The binder, a nanobody, covers a helical surface on a TPR_REGION domain-containing protein from Strongyloidea, where exposed leucines and methionines lie among lysines, an arginine and other polar side chains.

Target sequence: MVTKLTSAESLKDAGNDAMKREQWKEANDCYTDALHLTSDDDKTLRATLYRNRSLSRLKQGDFEGAESDCTKGMR

Starting nanobody: QVQLQESGGGLVQAGGSLRLSCAASGNIDSADLYGWYRQAPGKERELVAGITGDGLTLYADSVKGRFTISRDNAKNTVYLQMNSLKPEDTAVYYCAVQKFLGYDDSGEYDYWGQGTQVTVSS

Structure prediction before any mutation:
């Protein structure tokens, strides 16, 4: 778990692939892991990750988490 | 290519109602998220309500129970019914579409309208 080849961008792509397969929990976990690999300077990527996670959370019925992530995706 | 056209904004007294419409052109699939966002003077843009292609909805806490988002798939149009309006709801309201299944982060899957002013007077 220390390699940059498993970068935030690659985890985002893995999450997107999970969303295509309707694996909402897997997607959520991928986006969460991607966020942990970002820094505060990755504003665009972090906004994208939060936005994508809000959708996976909505699909899982986590409406409160989805709303929180939508707000963070605007920042 | 998606184009968004907003309508329904205006001036209304507190307690009143407005209905915003956002007509989308282009190909929108079931993974898309339609969002209504607003930005008041001096504040950051915030999500107000969202609806997915398969009908799942979400709302900001500040508008729950007062606003209702809905979608007419045949017309490719999203509505925001705003009831019990308060002066705090005064903002420019933007429609946005996020095409998730594109998997492309180039920004071509994030589309925004030009905004419509909603002004709620006391």
């Amino acid at each position: 778990m220390v390699t940059k080849l498993t970068s935030a961008e690659s985890l985002k792509d893995a999450g997107n692939d999970a969303m295509k397969r309707e694996q909402w929990k897997e997607a959520n976990d991928c986006y969460t892991d991607a966020l942990h690999l970002t820094s505060d300077d990755d504003k665009t990527l972090r906004a994208t990750l939060y936005r994508n996670r809000s959708l996976s959370r909505l699909k899982q019925g986590d409406f409160e988490g989805a709303e929180s992530d939508c707000t963070k995706g605007m920042r | 290519q998606v184009q968004l056209q907003e309508s329904g904004g205006g001036l209304v007294q507190a307690g009143g109602s407005l209905r915003l419409s956002c007509a989308a052109s282009g190909n929108i699939d079931s993974a898309d998220l339609y969002g209504w966002y607003r930005q008041a003077p001096g504040k950051e843009r915030e999500l107000v309500a969202g609806i997915t292609g398969d009908g799942l909805t979400l709302y900001a806490d500040s508008v729950k129970g007062r606003f209702t988002i809905s979608r007419d798939n045949a017309k490719n149009t999203v509505y925001l019914q705003m009831n019990s309006l308060k002066p705090e709801d005064t903002a420019v309201y933007y429609c946005a579409v996020q095409k998730f299944l594109g998997y492309d982060d180039s920004g071509e899957y994030d589309y925004w309208g030009q905004g419509t002013q909603v002004t709620v007077s006391s």

Numbering is sequential along each chain and follows no antibody scheme. At the start, the binder's CDR2 covers target Leu58, Lys59 and Glu67, CDR3 reaches the helices carrying target Met19 and Arg51, and framework residues meet target Cys70 and Met74. All structures and outcomes here are computational predictions, not measurements. Each mutant carries binder substitutions and is compared with the reference, the best design up to that point.

## Mutant 1: Leu101Pro, Asp110Leu

With Leu101Pro and Asp110Leu, predicted affinity is far higher than that of the starting design. In CDR3, Leu101 has no stable partner, whereas Pro101 rests against target Met19 and Asn52. Leu110 trades a salt bridge to target Arg51 for nonpolar contact with that arginine and Met74. The pose shifts, and binder Gln98 gains hydrogen bonds to target Ser54 and the Arg51 backbone. A stiffer loop and more buried surface may both contribute. This mutant becomes the reference.

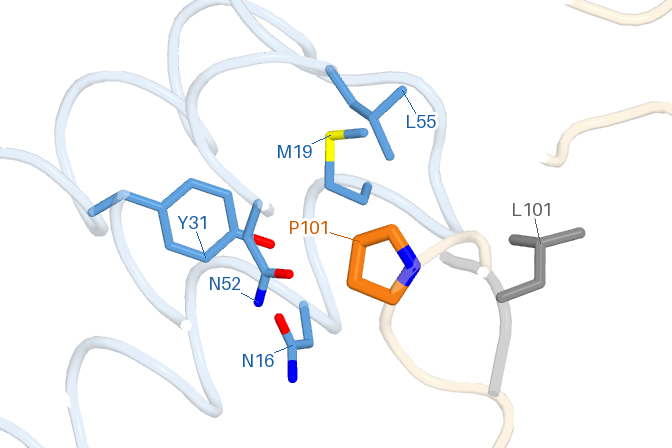
Leu101Pro, with the old side chain in gray, the new in orange, and target Asn16, Met19, Tyr31, Asn52 and Leu55 in blue. Here and below, any dashes link polar atoms that lie close in one sampled model; the text follows the consensus of the predictions, so the two can differ.

## Mutant 2: Leu58Asn, Gln98Met, Gly102Asp

When Leu58Asn, Gln98Met and Gly102Asp are introduced, predicted binding weakens. The nanobody sits differently: its Asn58 leaves target Leu58 and Glu67 for Phe63 and the Gly61 backbone. Met98 cannot make glutamine's hydrogen bonds and lies by target Ala66, Glu67 and Cys70, while position 102 loses a backbone hydrogen bond to target Lys20. Those lost bonds may help hold the reference pose.

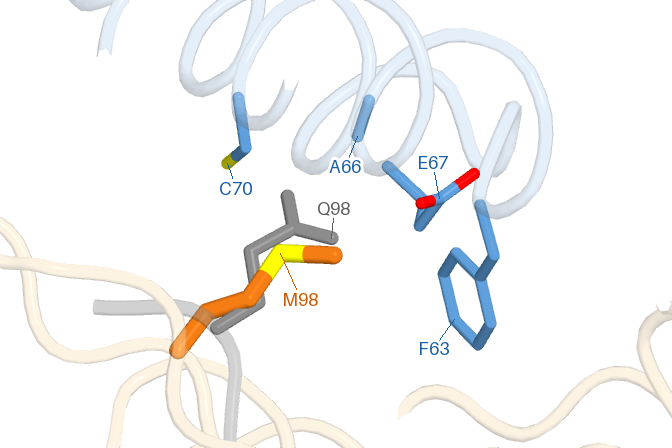
Gln98Met beside target Phe63, Ala66, Glu67 and Cys70, with the old binder overlaid on the new pose.

## Mutant 3: Ala31Ile, Tyr109Ser

The computed effect of Ala31Ile with Tyr109Ser is a decrease in binding. Position 31, in CDR1, has no lasting target contact in either form. Ser109 gives up tyrosine's contact with target Thr48 and only grazes Arg51, and binder Gln98 loses its bond to target Ser54. These losses may outweigh new contacts made by binder Thr52 and Phe100.

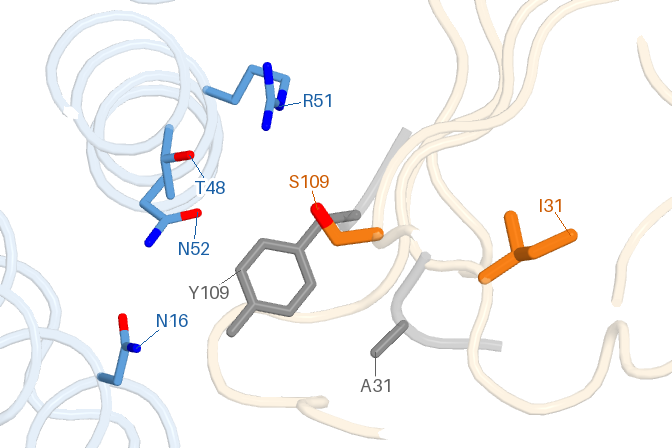
Tyr109Ser and Ala31Ile, with target Asn16, Thr48, Arg51 and Asn52.

## Mutant 4: Pro101Leu, Gly102Pro, Tyr109Ser

Pro101Leu, Gly102Pro and Tyr109Ser go in together, and modelled affinity worsens. The proline in effect moves one place along CDR3, where it meets target Asn16 and Lys20, but Leu101 no longer reaches target Met19 and Asn52. Ser109 hydrogen-bonds to target Arg51. The new contacts apparently fail to repay what is lost, which again includes the bond from binder Gln98 to target Ser54.

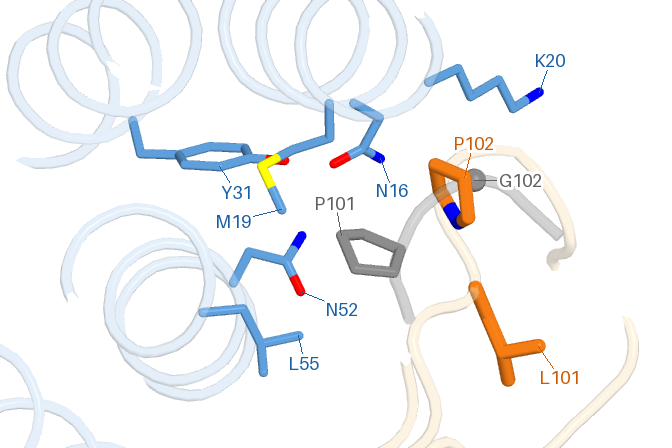
Pro101Leu and Gly102Pro near target Asn16, Met19, Lys20 and Asn52.

## Mutant 5: Leu56Arg, Gln98Leu, Pro101Val

If the reference receives Leu56Arg, Gln98Leu and Pro101Val, it is expected to bind far less strongly. The mutant cannot be placed reliably, so its contacts are unknown. In the reference, binder Leu56 lies against target Leu58 and Lys59, where an arginine could be repelled, and Gln98 makes hydrogen bonds that a leucine side chain cannot. Valine also removes the ring that meets target Met19 and Asn52.

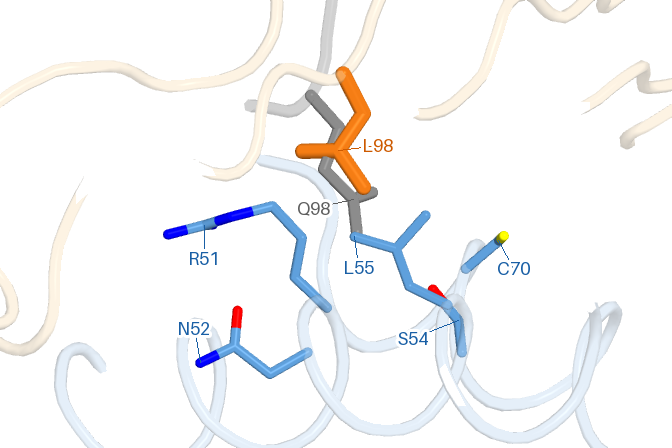
Gln98Leu, with target Arg51, Asn52, Ser54, Leu55 and Cys70.

## Mutant 6: Tyr34Met, Leu56Ile, Tyr109Ser

The mutant carrying Tyr34Met, Leu56Ile and Tyr109Ser has higher predicted affinity than the reference. Position 34 has no stable target contact before or after. Ile56 keeps target Leu58 but lets go of Lys59, and Ser109 exchanges contact with target Thr48 for a hydrogen bond to Arg51. That bond may help, although it also forms in mutant 4, and no single substitution can be credited. All three are carried forward.

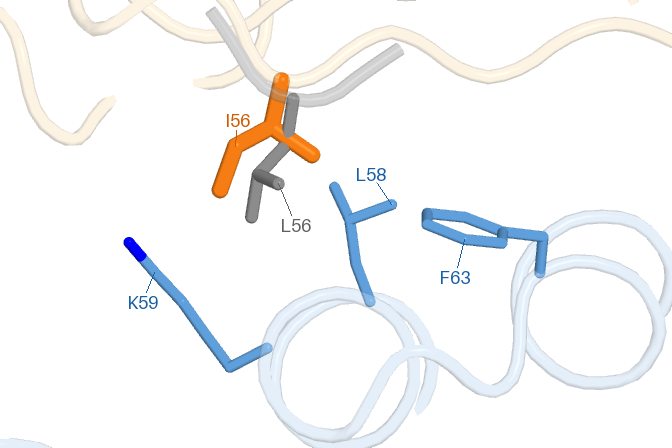
Leu56Ile beside target Leu58, Lys59 and Phe63.

## Mutant 7: Pro101Phe, Ser109Gln

Introducing Pro101Phe and Ser109Gln weakens modelled binding. Phe101 finds no steady partner where proline touches target Met19 and Asn52, perhaps because it is too large to fit there. Gln109 hydrogen-bonds to target Asn52 in place of Arg51. The binder's framework also loses contacts with target Cys70 and Thr71 while gaining one with Met74.

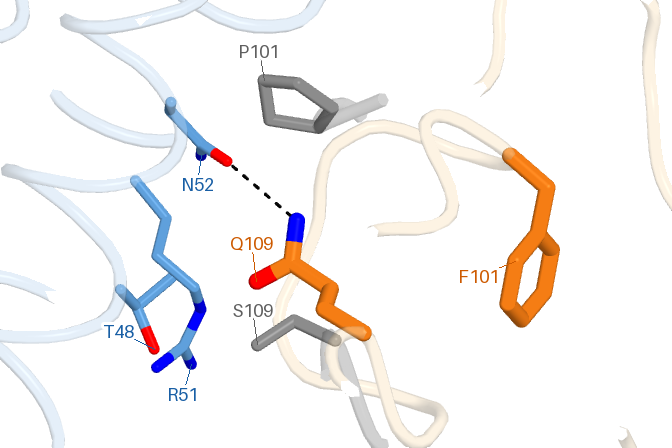
Pro101Phe and Ser109Gln, with target Thr48, Arg51 and Asn52.

## Mutant 8: Leu58Tyr, Pro101Val

For Leu58Tyr with Pro101Val, the prediction is a large decrease in binding. Binder Leu58 nestles among target Leu58, Phe63, Ala66 and Glu67; tyrosine keeps only the first and reaches toward Cys70. Neighbouring binder Ile56 loses target Leu58. Since Val101 retains proline's partners, disrupted CDR2 packing looks the likelier cause, though the two substitutions are not separated.

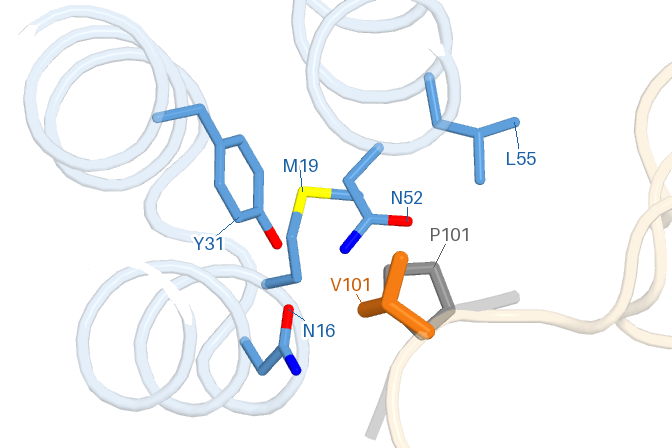
Pro101Val among target Asn16, Met19, Tyr31, Asn52 and Leu55.

## Mutant 9: Ala31Ile

Ala31Ile goes in alone, and predicted affinity improves. Like alanine, Ile31 makes no persistent target contact. Nearby, binder Asp32 now meets target Leu55, and binder Leu33 moves from target Leu55 to Leu58. In the framework, Arg45 gains target Met74 as contacts with target Cys70 and Thr71 disappear. The benefit seems indirect, possibly through a reseating of CDR1. This mutant becomes the reference.

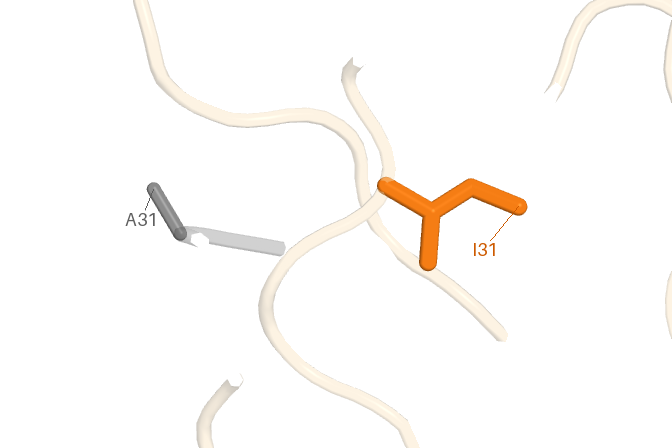
Ala31Ile, with no target residue near enough to draw.

## Mutant 10: Pro101Ser

If the binder takes Pro101Ser, it is predicted to bind less strongly. Proline in this reference touches target Met19, Asn52 and Leu55, while serine offers just a hydrogen bond to Asn52. Even with added contacts from binder Gln98 and Phe100, a polar bond appears a poor exchange for the ring's fit and rigidity.

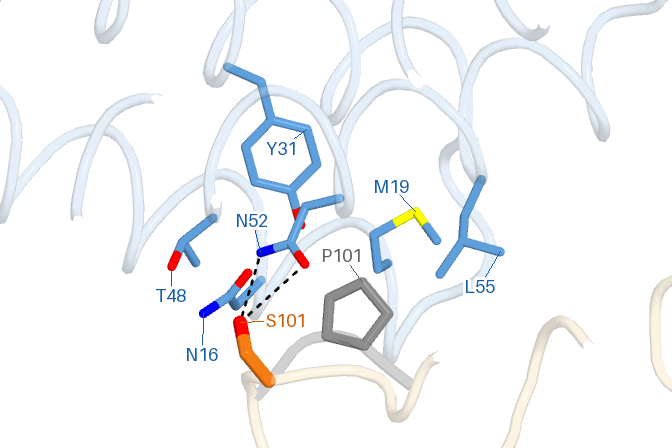
Pro101Ser near target Met19, Thr48, Asn52 and Leu55.

## Mutant 11: Leu58Met

The Leu58Met mutant's computed affinity is lower than the reference's. Methionine keeps target Leu58 and Ala66 and adds Cys70, but loses Phe63 and Glu67. Binder Thr52 also parts from target Leu55. Hydrophobicity alone seems insufficient here, and leucine's branched shape probably suits the patch better than a flexible straight chain.

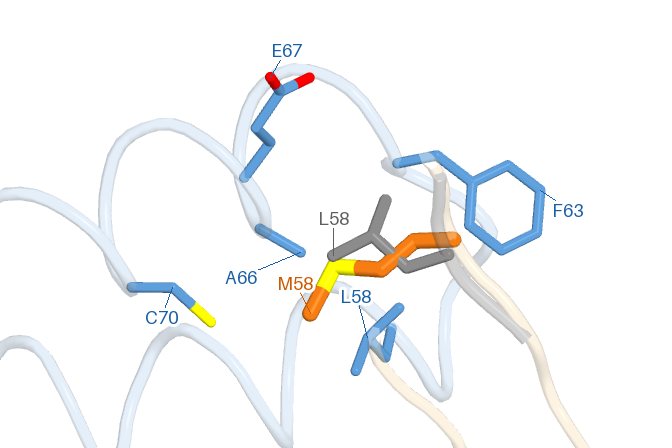
Leu58Met among target Leu58, Phe63, Ala66, Glu67 and Cys70.

## Mutant 12: Tyr59Phe

When Tyr59Phe is introduced, predicted binding is essentially unchanged. Either ring only brushes target Glu67, which suggests that the hydroxyl contributes little. Binder Thr52 loses target Leu55 and Leu58 at no evident cost. The reference keeps its tyrosine.

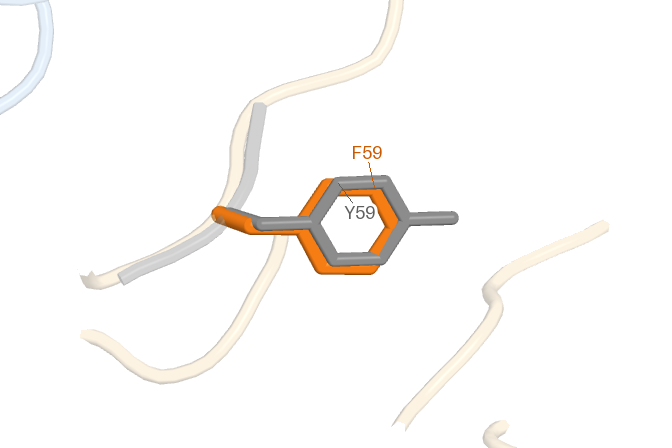
Tyr59Phe, with no target residue close enough to be shown.

## Mutant 13: Pro101Tyr

The modelled effect of Pro101Tyr is a large drop in binding. Tyrosine lies against target Asn16 and Lys20, abandoning proline's place by Met19, Asn52 and Leu55. As with phenylalanine, an aromatic side chain seems unable to occupy that site, and the loop also loses proline's backbone constraint.

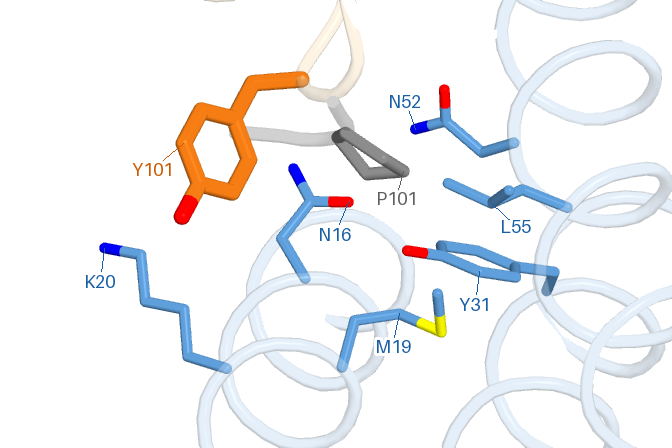
Pro101Tyr near target Asn16, Met19, Lys20, Asn52 and Leu55.

## Mutant 14: Phe100Leu, Leu110Asp

Phe100Leu and Leu110Asp are made together, and predicted affinity worsens sharply. Phe100 covers target Met19, Lys20 and Leu55, whereas the smaller leucine only skims Met19 and Leu55. Asp110 restores the salt bridge to target Arg51 but loses Met74, and binder Asp32 forms another with target Lys59. These charge pairs apparently cannot replace the nonpolar contact, perhaps because charged groups are costly to take out of water.

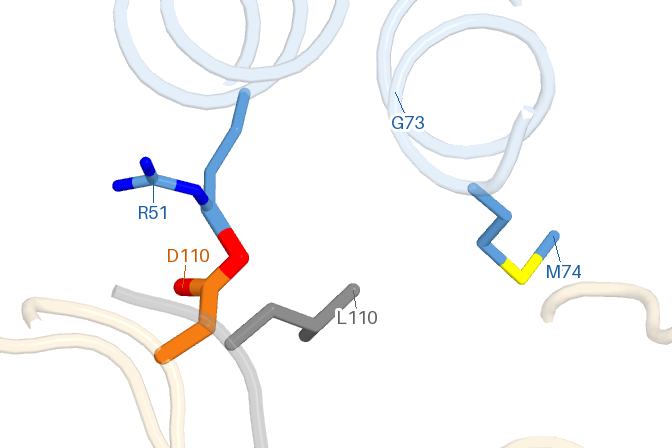
Leu110Asp beside target Arg51, Gly73 and Met74.

## Mutant 15: Leu58Arg

With Leu58Arg, the nanobody is expected to bind far less strongly. Arginine holds on to target Leu58 but loses Phe63, Ala66 and Glu67, forming no salt bridge with the glutamate. Binder Asp32, Leu33 and Thr52 lose contacts too. A long, charged side chain probably fits this mostly nonpolar patch badly and unsettles the neighbouring loops.

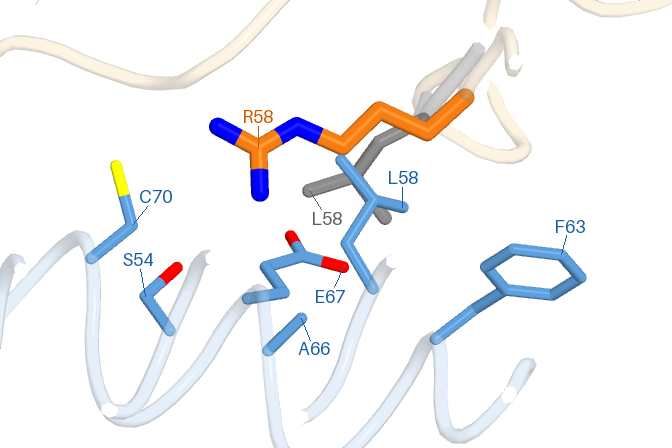
Leu58Arg near target Leu58, Phe63, Ala66 and Glu67.

## Mutant 16: Leu58Ile, Phe100Ser, Leu110Asn

The mutant combining Leu58Ile, Phe100Ser and Leu110Asn has lower predicted affinity than the reference. Ile58 keeps all of leucine's partners. Ser100, however, loses target Met19, Lys20 and Leu55, while Asn110 loses target Met74 and scarcely reaches Arg51. Binder Ser109 also drops its bond to that arginine. The two polar CDR3 substitutions are the likelier cause, though neither is tested alone.

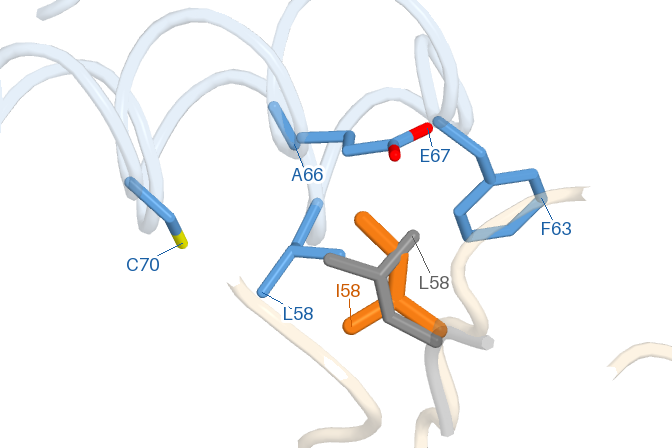
Leu58Ile among target Leu58, Phe63, Ala66, Glu67 and Cys70.

## Mutant 17: Leu33Asn, Tyr103Glu

Introducing Leu33Asn and Tyr103Glu greatly weakens computed binding. Leu33 leans on target Leu58 and Tyr103 on target Lys20, and both replacements keep only marginal contact. Glu103 makes no salt bridge despite the nearby lysine, and binder Asp32 and Thr52 lose their hold on the target's leucines. Lost nonpolar packing is again a plausible explanation.

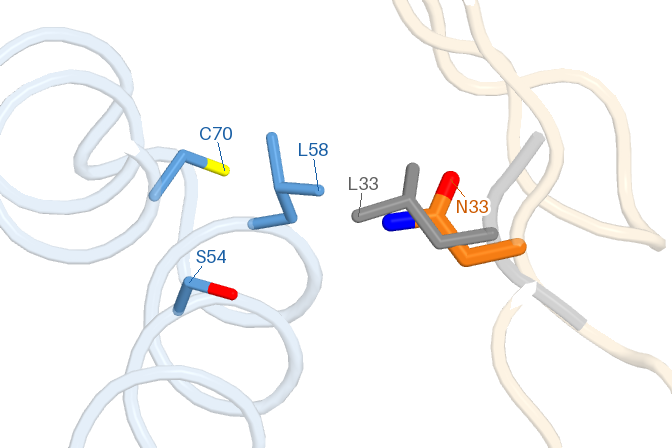
Leu33Asn near target Ser54, Leu58 and Cys70.

## The resulting design

The best design is mutant 9, which carries Ala31Ile, Tyr34Met, Leu56Ile, Leu101Pro, Tyr109Ser and Asp110Leu. It is predicted to bind far better than the start, and its interface is modelled with confidence.

Final sequence: QVQLQESGGGLVQAGGSLRLSCAASGNIDSIDLMGWYRQAPGKERELVAGITGDGITLYADSVKGRFTISRDNAKNTVYLQMNSLKPEDTAVYYCAVQKFPGYDDSGESLYWGQGTQVTVSS

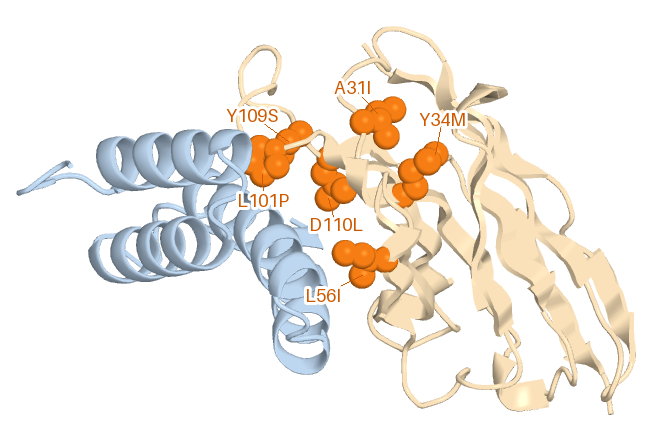
The whole final complex, with the target pale blue, the binder pale orange and side chains that differ from the start as orange spheres.

## What the target wants

The predictions favor closely fitting nonpolar side chains, most clearly at two binder positions tested by single substitutions. Position 101 prefers a compact, rigid proline against target Met19, Asn52 and Leu55. Position 58 prefers leucine against target Leu58, Phe63, Ala66 and Glu67.

Combined substitutions give less direct support for binder Leu110 across target Arg51 and Met74, aromatic residues at binder 100 and 103 over the target's Met19 and Lys20 patch, and aliphatic ones at binder 33 and 56 around target Leu58. Binder Gln98 and Ser109 supply hydrogen bonds to target Arg51. The salt bridge from binder Asp54 to target Lys59 and the framework contacts around target Met74 are present but untested. Binder Ile31 suggests that residues without direct contact can matter too.

The predictions disfavor serine or aromatic side chains at binder 101, long or charged ones at binder 58, and trading nonpolar contact for polar or acidic groups, even beside the target's lysines and arginine.